The target is a YetF C-terminal domain-containing protein from Paenibacillus, and the sequence used here may represent a single domain of it. The binding site combines a helical surface with neighboring strands and loops.

Target sequence: MPAQIKYASLPLPLIMNGKVMDKNLEQISQTRFWLKNQIQFRGLKHFKEINLCTLDHKGRMYIVTGE

Starting nanobody (VHH): QVQLQESGGGLVQAGGSLRLSCAASRSGDLIVSLNWYRQPPGMQRELVATIDLFDDTKYADSVKGRFTISRDRARNTVYLQMNSLKPEDTGVYYCNARAIGSTSTEAEDYWGQGTQVTVSS

This is the structural model for those sequences.
């Protein structure tokens, strides 16, 4: 690990092991409806397909599927 | 798209305080940050304070310790508490939102119309 590099804010998990993290959605004032739209925009149909979905402080979404 | 309406500006003597408010419309967009900018007379618009998606804050050096940005998620409103005001704080204060639309991955800027703050000596 570089000793002088600032770390970015840790990404917020929204889905873990196919399960929606409702408390974390509430933290960012969003809903399961919003989250479904986000994954469908990216070509996914069901939360159960997703091992990890995170959102960082810049709004960048990262998704890891189980397939 | 996000619509923004500022309020709370006015005339105040040096050393005084003002609280600015900015109400944001509900639009379904993901608001990534809410920001206050100011434009002093004859100068370029400059960033004053920012509050991000996780409520982390940053300030311009010129206002640190005197200004505080905060938000009320239930009211969809961001505030700027301005204490120990100086004549050099005079300017038009603008509310700004960076938001990502439901069919986009890129943030866009949305601006209010501005509210005048005048600090007399």
């Amino acid at each position: 690990m570089p000793a002088q590099i600032k770390y970015a804010s840790l990404p917020l998990p929204l889905i873990m092991n196919g399960k929606v993290m409702d408390k974390n959605l509430e933290q960012i004032s969003q809903t399961r409806f919003w989250l479904k739209n986000q994954i469908q925009f990216r070509g996914l149909k069901h939360f159960k397909e997703i091992n990890l979905c995170t959102l960082d402080h810049k709004g960048r979404m990262y998704i890891v599927t189980g397939e | 798209q996000v619509q923004l309406q500022e309020s709370g500006g006015g005339l105040v003597q040096a050393g005084g305080s003002l609280r600015l408010s900015c109400a944001a419309s509900r639009s379904g967009d993901l608001i990534v940050s809410l920001n206050w900018y100011r434009q002093p007379p004859g100068m370029q618009r400059e960033l004053v304070a920012t509050i991000d998606l996780f409520d982390d804050t940053k300030y311009a050096d010129s206002v640190k310790g005197r200004f505080t940005i905060s938000r009320d998620r239930a009211r969809n409103t961001v505030y700027l508490q301005m204490n120990s005001l100086k004549p050099e704080d005079t300017g038009v204060y603008y509310c700004n939102a960076r938001a990502i639309g439901s069919t986009s991955t890129e943030a866009e800027d949305y601006w209010g119309q501005g509210t005048q703050v005048t600090v007399s000596s």

All structures and binding outcomes described here are computed rather than measured. Numbering runs sequentially along each chain, without an antibody scheme. Each variant is built on the parent sequence, the best design up to that point.

Initially, binder L30 in CDR1 lies against target Q30, W34 and L55, and binder V32 meets target K58. In CDR2, L53 and F54 share a patch around target I28 and H57. CDR3 places I100 on target G59 and T103 on target F41, while framework R73 hydrogen-bonds to target S29.

## Variant 1

The swaps L30T and I100W score far below the starting design. No reliable binding pose emerges. Threonine offers less nonpolar surface to target W34 and L55, and tryptophan may crowd target G59, but either swap could be responsible.

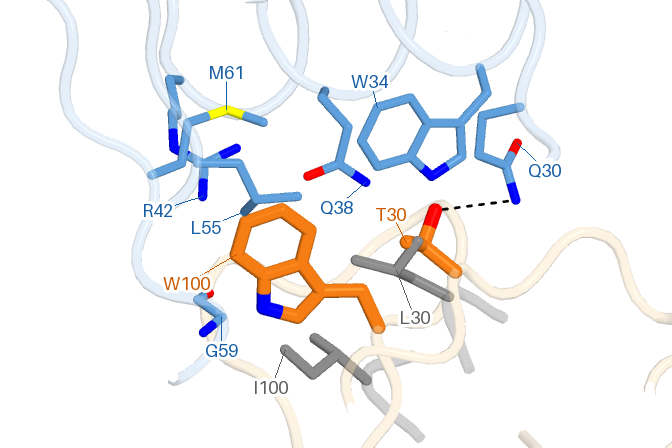
I100W and L30T near target W34, L55 and G59, with old side chains gray, new ones orange and target residues blue. Only one of the repeated predictions is pictured each time, with dashes for its possible hydrogen bonds; a bond that most other predictions lack is treated as absent in the text.

## Variant 2

With D52H, F54P, I100L and S104H, predicted binding is much weaker. The nanobody cannot be placed with confidence. Proline removes an aromatic ring that spans target S9, L12, I28, D56 and H57 and also constrains the CDR2 backbone, making F54P a plausible cause among the four.

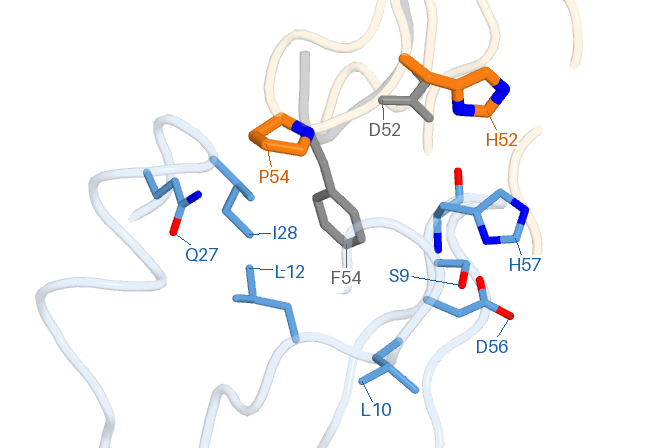
F54P and D52H beside target L12, I28, D56 and H57.

## Variant 3

Combining G28Y, V32L, D52E and L53Y is computed to be strongly unfavorable. The arrangement of the complex becomes uncertain. Binder L53 fits against target I28, L55 and H57, where tyrosine may be too bulky, although its effect is not isolated.

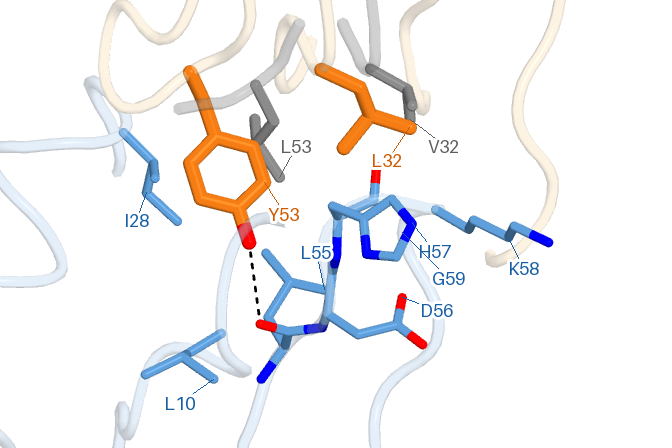
L53Y and V32L near target I28, L55, H57 and K58.

## Variant 4

D52E with S102L ranks higher and becomes the parent sequence. Binder position 52 only grazes target H57 with either acid. In CDR3, S102 merely brushes target Q38, whereas L102 rests on target W34 and forms a backbone hydrogen bond to target Q38. Binder D29 adds a backbone hydrogen bond to target Q30. Leucine covering the aromatic ring is the likelier source of the gain.

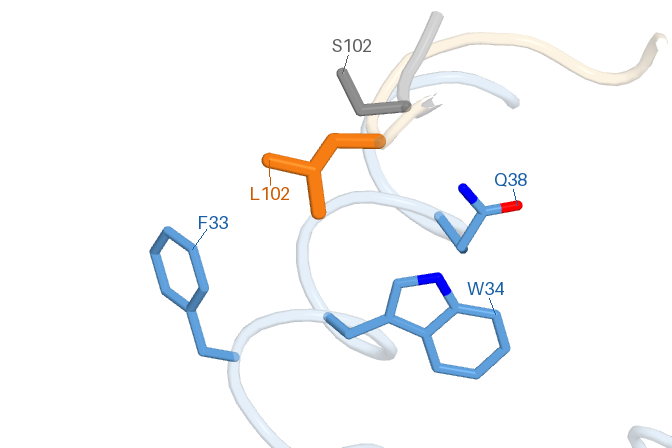
S102L beside target F33, W34 and Q38.

## Variant 5

L53V and T105E together score level with the parent sequence, which is retained. The smaller valine keeps target I28 and H57 but no longer reaches target L55. Glutamate lies along target F41 and R42, which threonine only skims. The loss and gain may cancel, or both may be minor.

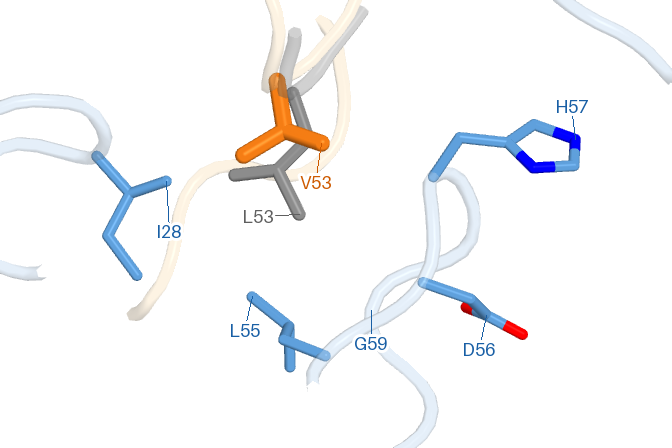
L53V near target I28, L55 and H57.

## Variant 6

G101T plus S104Y is inferior by the score. Both CDR3 positions give up their faint contact with the target. Between them, binder L102 loses target W34 and its hydrogen bond to target Q38, now simply leaning on that glutamine. The larger side chains may displace the loop, and a new contact between binder L30 and target G59 does not compensate.

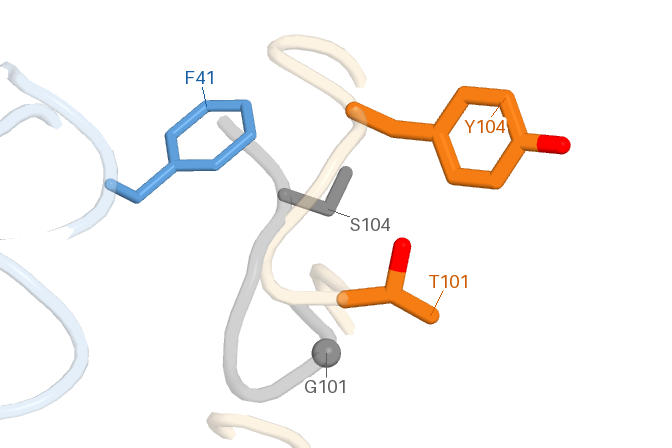
S104Y and G101T with target F41.

## Variant 7

The set G28K, L30V, T103D and S104N ranks much lower. No dependable pose is found. Shortening binder L30 may withdraw it from target W34 and L55, while T103D puts a charge where threonine meets target F41. These possibilities cannot be separated.

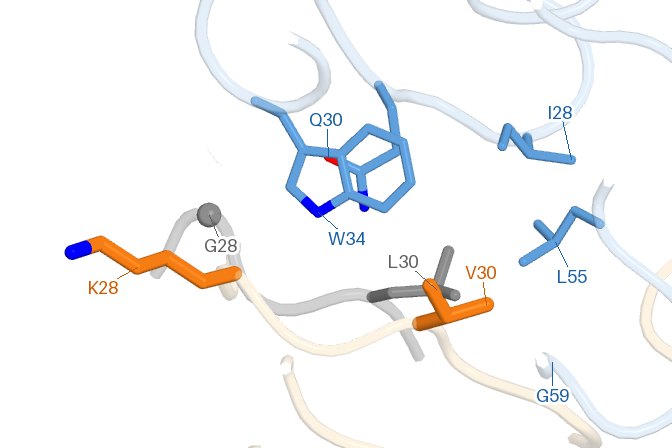
L30V and G28K near target Q30, W34 and L55.

## Variant 8

After V32Y and T103L, predicted binding is weaker. The larger residues keep the same partners, target K58 and F41 respectively, so the added bulk reaches nothing new. Binder L30 picks up target G59, but binder D29 loses its backbone hydrogen bond to target Q30, suggesting a shift in CDR1.

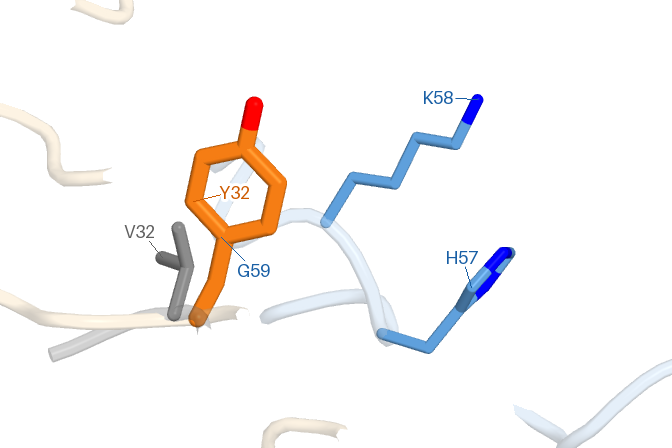
V32Y beside target H57, K58 and G59.

## Variant 9

G28N, D29L, V32W and L102Q jointly score far below the parent sequence. The complex has no well-defined pose. Polar glutamine probably suits target W34 less well than leucine does, though the three CDR1 swaps may contribute too.

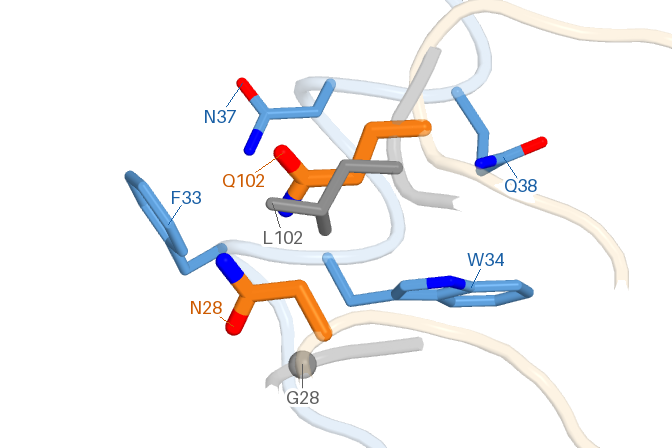
L102Q and G28N near target F33, W34, N37 and Q38.

## Variant 10

The combination G28D, D29Y, G101A and T105D is computed to be favorable, and all four swaps are carried forward. Binder positions 28 and 101 remain peripheral, and Y29 preserves the backbone hydrogen bond to target Q30. Binder D105 settles against target F41 as binder T103 leaves it, and binder F54 releases target S9.

Other gains involve unchanged binder residues: L102 reaches target F33, while S27 and S104 form backbone hydrogen bonds to target Q30 and Q38, respectively. This suggests better-seated loops, with no single swap identifiable as the cause.

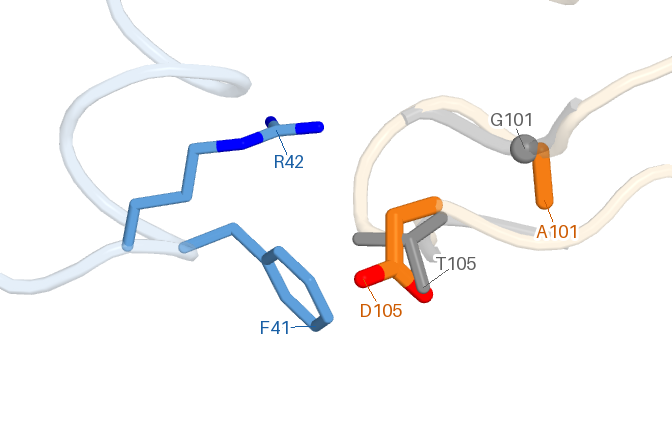
T105D and G101A with target F41 and R42.

## Variant 11

L30R paired with L102N is markedly inferior by the score. No trustworthy pose remains. In the parent sequence both leucines contact target W34, so introducing charged and polar groups probably strips that ring of its nonpolar partners.

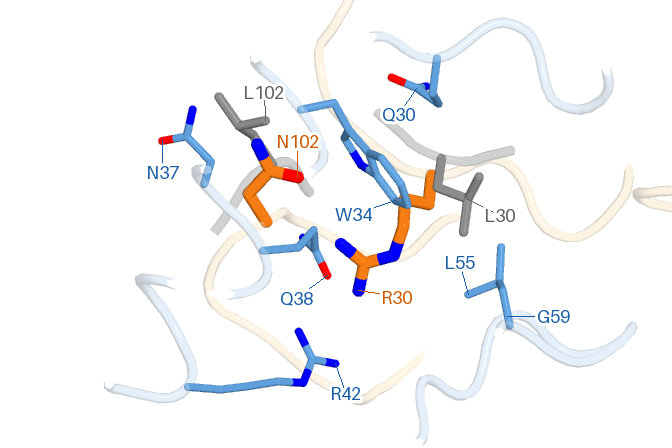
L30R and L102N, laid onto the parent pose, near target Q30, W34, Q38 and L55.

## Variant 12

V32I and L102P rank lower. Isoleucine keeps valine's contact with target K58. Proline retains the backbone hydrogen bond to target Q38 but lacks leucine's reach across target F33, W34 and N37, and binder S104 loses its own bond to target Q38. These CDR3 losses are the likely explanation.

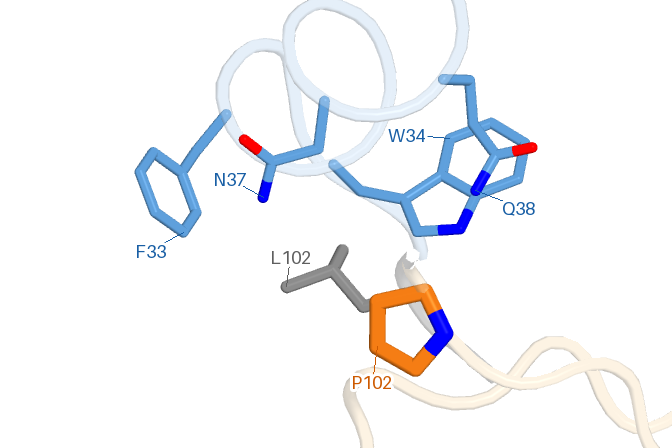
L102P beside target F33, W34, N37 and Q38.

## Variant 13

With Y29R and L53T, predicted binding is far weaker. The nanobody's placement is unresolved. Valine at binder position 53 appears tolerated in variant 5, so the hydroxyl of the similarly sized threonine may be unwelcome near target I28. The new arginine in CDR1 could also be responsible.

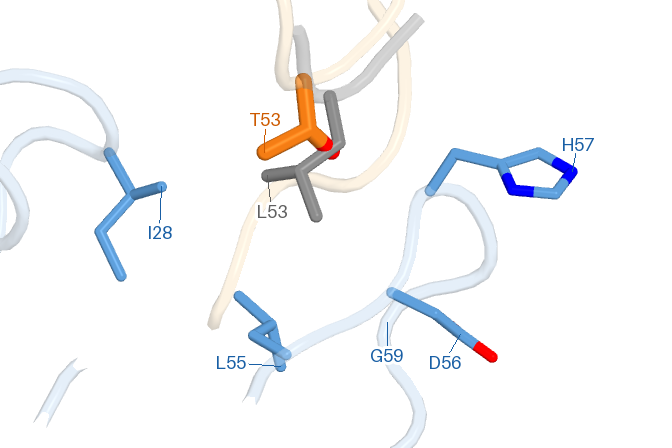
L53T near target I28, L55 and H57.

## Variant 14

Y29L with S104L is computed to be highly unfavorable. Binder position 29 keeps its backbone hydrogen bond to target Q30, but position 104 loses its bond to target Q38 and disengages. Binder S27, V32 and L53 also part from target Q30, K58 and L55, respectively. New contacts, including a backbone hydrogen bond from binder D28 to target W34, point to a rearranged interface that fits less well overall.

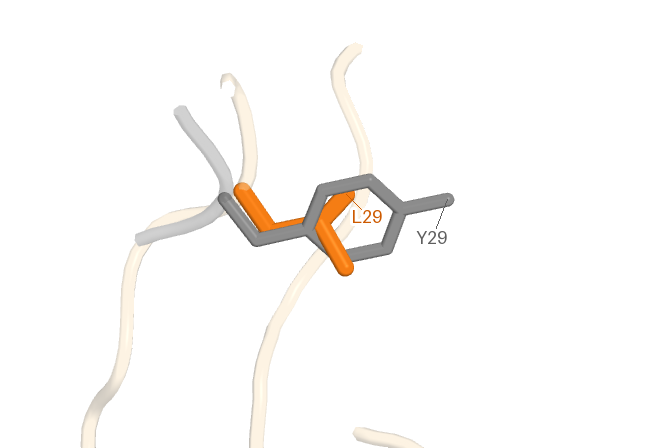
Y29L, with no target residue close enough to be drawn.

## Variant 15

S27G and I100L score below the parent sequence. Glycine drops the backbone hydrogen bond to target Q30, while leucine still meets target G59. Binder L102 moves off target F33 and W34 toward Q38, and binder L53 loses target L55. The reduced nonpolar packing may outweigh gains such as a hydrogen bond from binder R26 to the backbone of target S29.

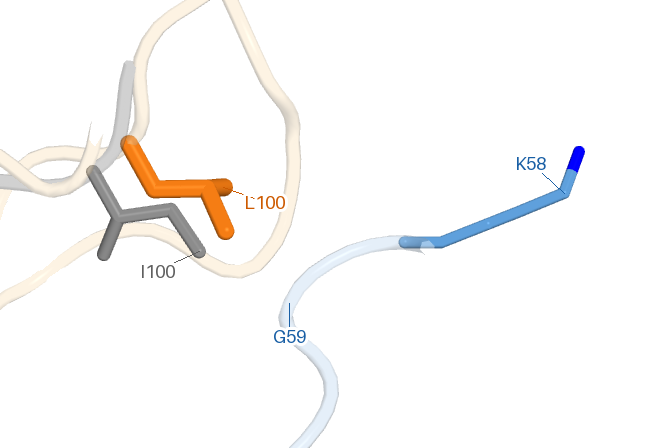
I100L beside target K58 and G59.

## Variant 16

The pair L102H and S104D ranks lower. Histidine leaves leucine's site on target F33, W34 and N37 for target F41. Aspartate trades serine's bond to target Q38 for a salt bridge with target R42 and hydrogen bonds to the backbone of target G59 and M61. Binder T103 takes over target W34 and Q38, while binder V32, L53 and D105 lose packing. The new polar bonds apparently do not repay the rearrangement.

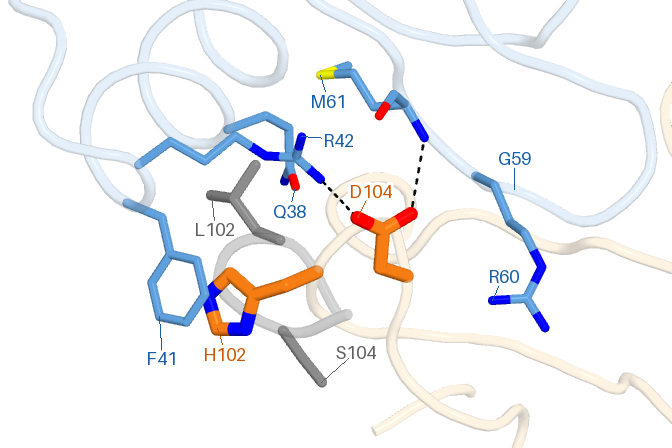
L102H and S104D near target F41, R42, G59 and M61, with the old binder laid onto the new pose.

## Variant 17

Together, V32Q, L53N, L102M and D105F are far inferior by the score. No convincing pose is obtained. Amides replace the nonpolar side chains facing target K58 and the target I28 patch, a plausible cost, but the two CDR3 swaps cannot be excluded.

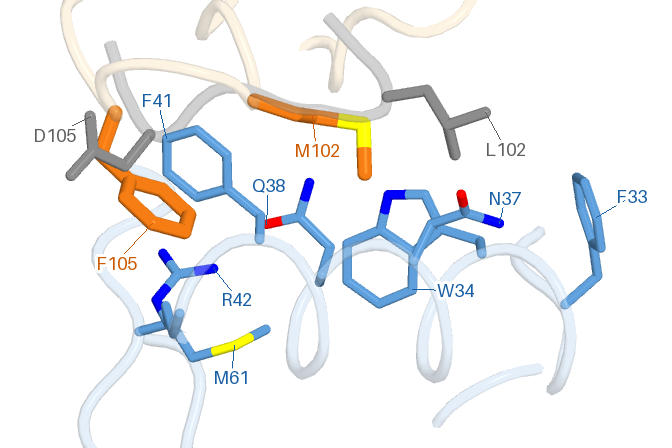
L102M and D105F, laid onto the parent pose, near target F33, W34, F41 and R42.

## Variant 18

D28Y and E106R score above the parent sequence, and both are kept. Aspartate only skims target Q30 and W34, whereas tyrosine lies against target F33. Binder L30 regains target Q30 as binder S27 loses its hydrogen bond there. The aromatic pairing probably helps. Binder R106, like the glutamate before it, makes no lasting contact, though an effect of its charge remains possible.

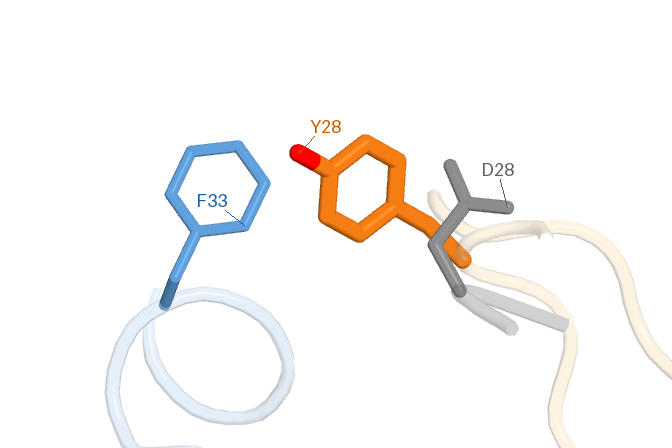
D28Y beside target F33.

## Variant 19

With A101M and L102S, predicted binding is much weaker. Methionine, like alanine, hardly engages target Q38. Serine keeps the backbone hydrogen bond to that residue but gives up the packing on target F33, W34 and N37. As in variant 12, the bond alone seems insufficient without leucine's side chain.

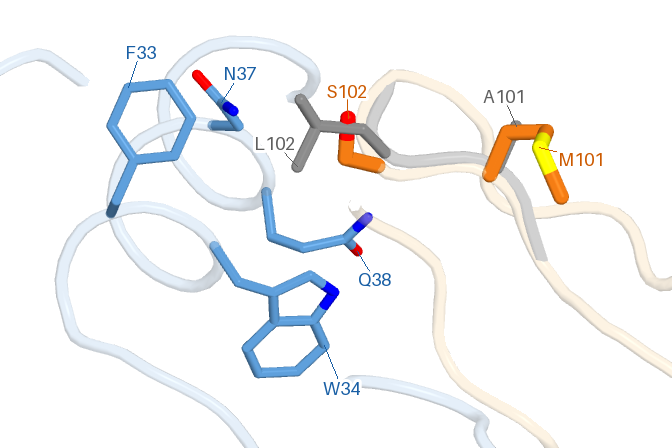
L102S and A101M near target F33, W34, N37 and Q38.

## The resulting design

Variant 18 is the best overall, ranking far higher than the starting design with a confidently predicted interface. Relative to the start, it carries G28Y, D29Y, D52E, G101A, S102L, T105D and E106R.

Final sequence: QVQLQESGGGLVQAGGSLRLSCAASRSYYLIVSLNWYRQPPGMQRELVATIELFDDTKYADSVKGRFTISRDRARNTVYLQMNSLKPEDTGVYYCNARAIALTSDRAEDYWGQGTQVTVSS

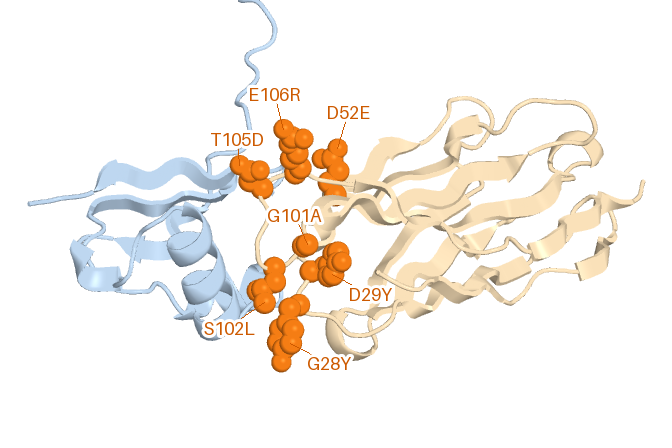
The final complex, with the target pale blue, the binder pale orange and side chains that differ from the start as orange spheres.

## What the target favors

The predictions favor nonpolar cover for target F33 and W34, supplied by leucines at binder positions 30 and 102 and a tyrosine at 28. The patch around target I28 and H57 suits a medium-sized aliphatic residue at binder position 53 beside aromatic F54. Binder V32 and I100 cover target K58 and G59, and no variant replacing either ranks higher.

Around this core, binder Y29 forms a backbone hydrogen bond to target Q30, as binder L102 and S104 do to target Q38, so loop shape probably matters alongside side-chain chemistry. Binder R73 bonds to target S29, and binder D105 rests on target F41.

Because every variant combines swaps, preferences at single positions are inferences. With that limit, the predictions favor keeping serine at binder position 104 and avoiding shorter or polar residues at 30 and 102, polar or bulky ones at 53, and proline at 54. They also disfavor new polar bonds gained at the expense of leucine packing on the target's aromatic patch.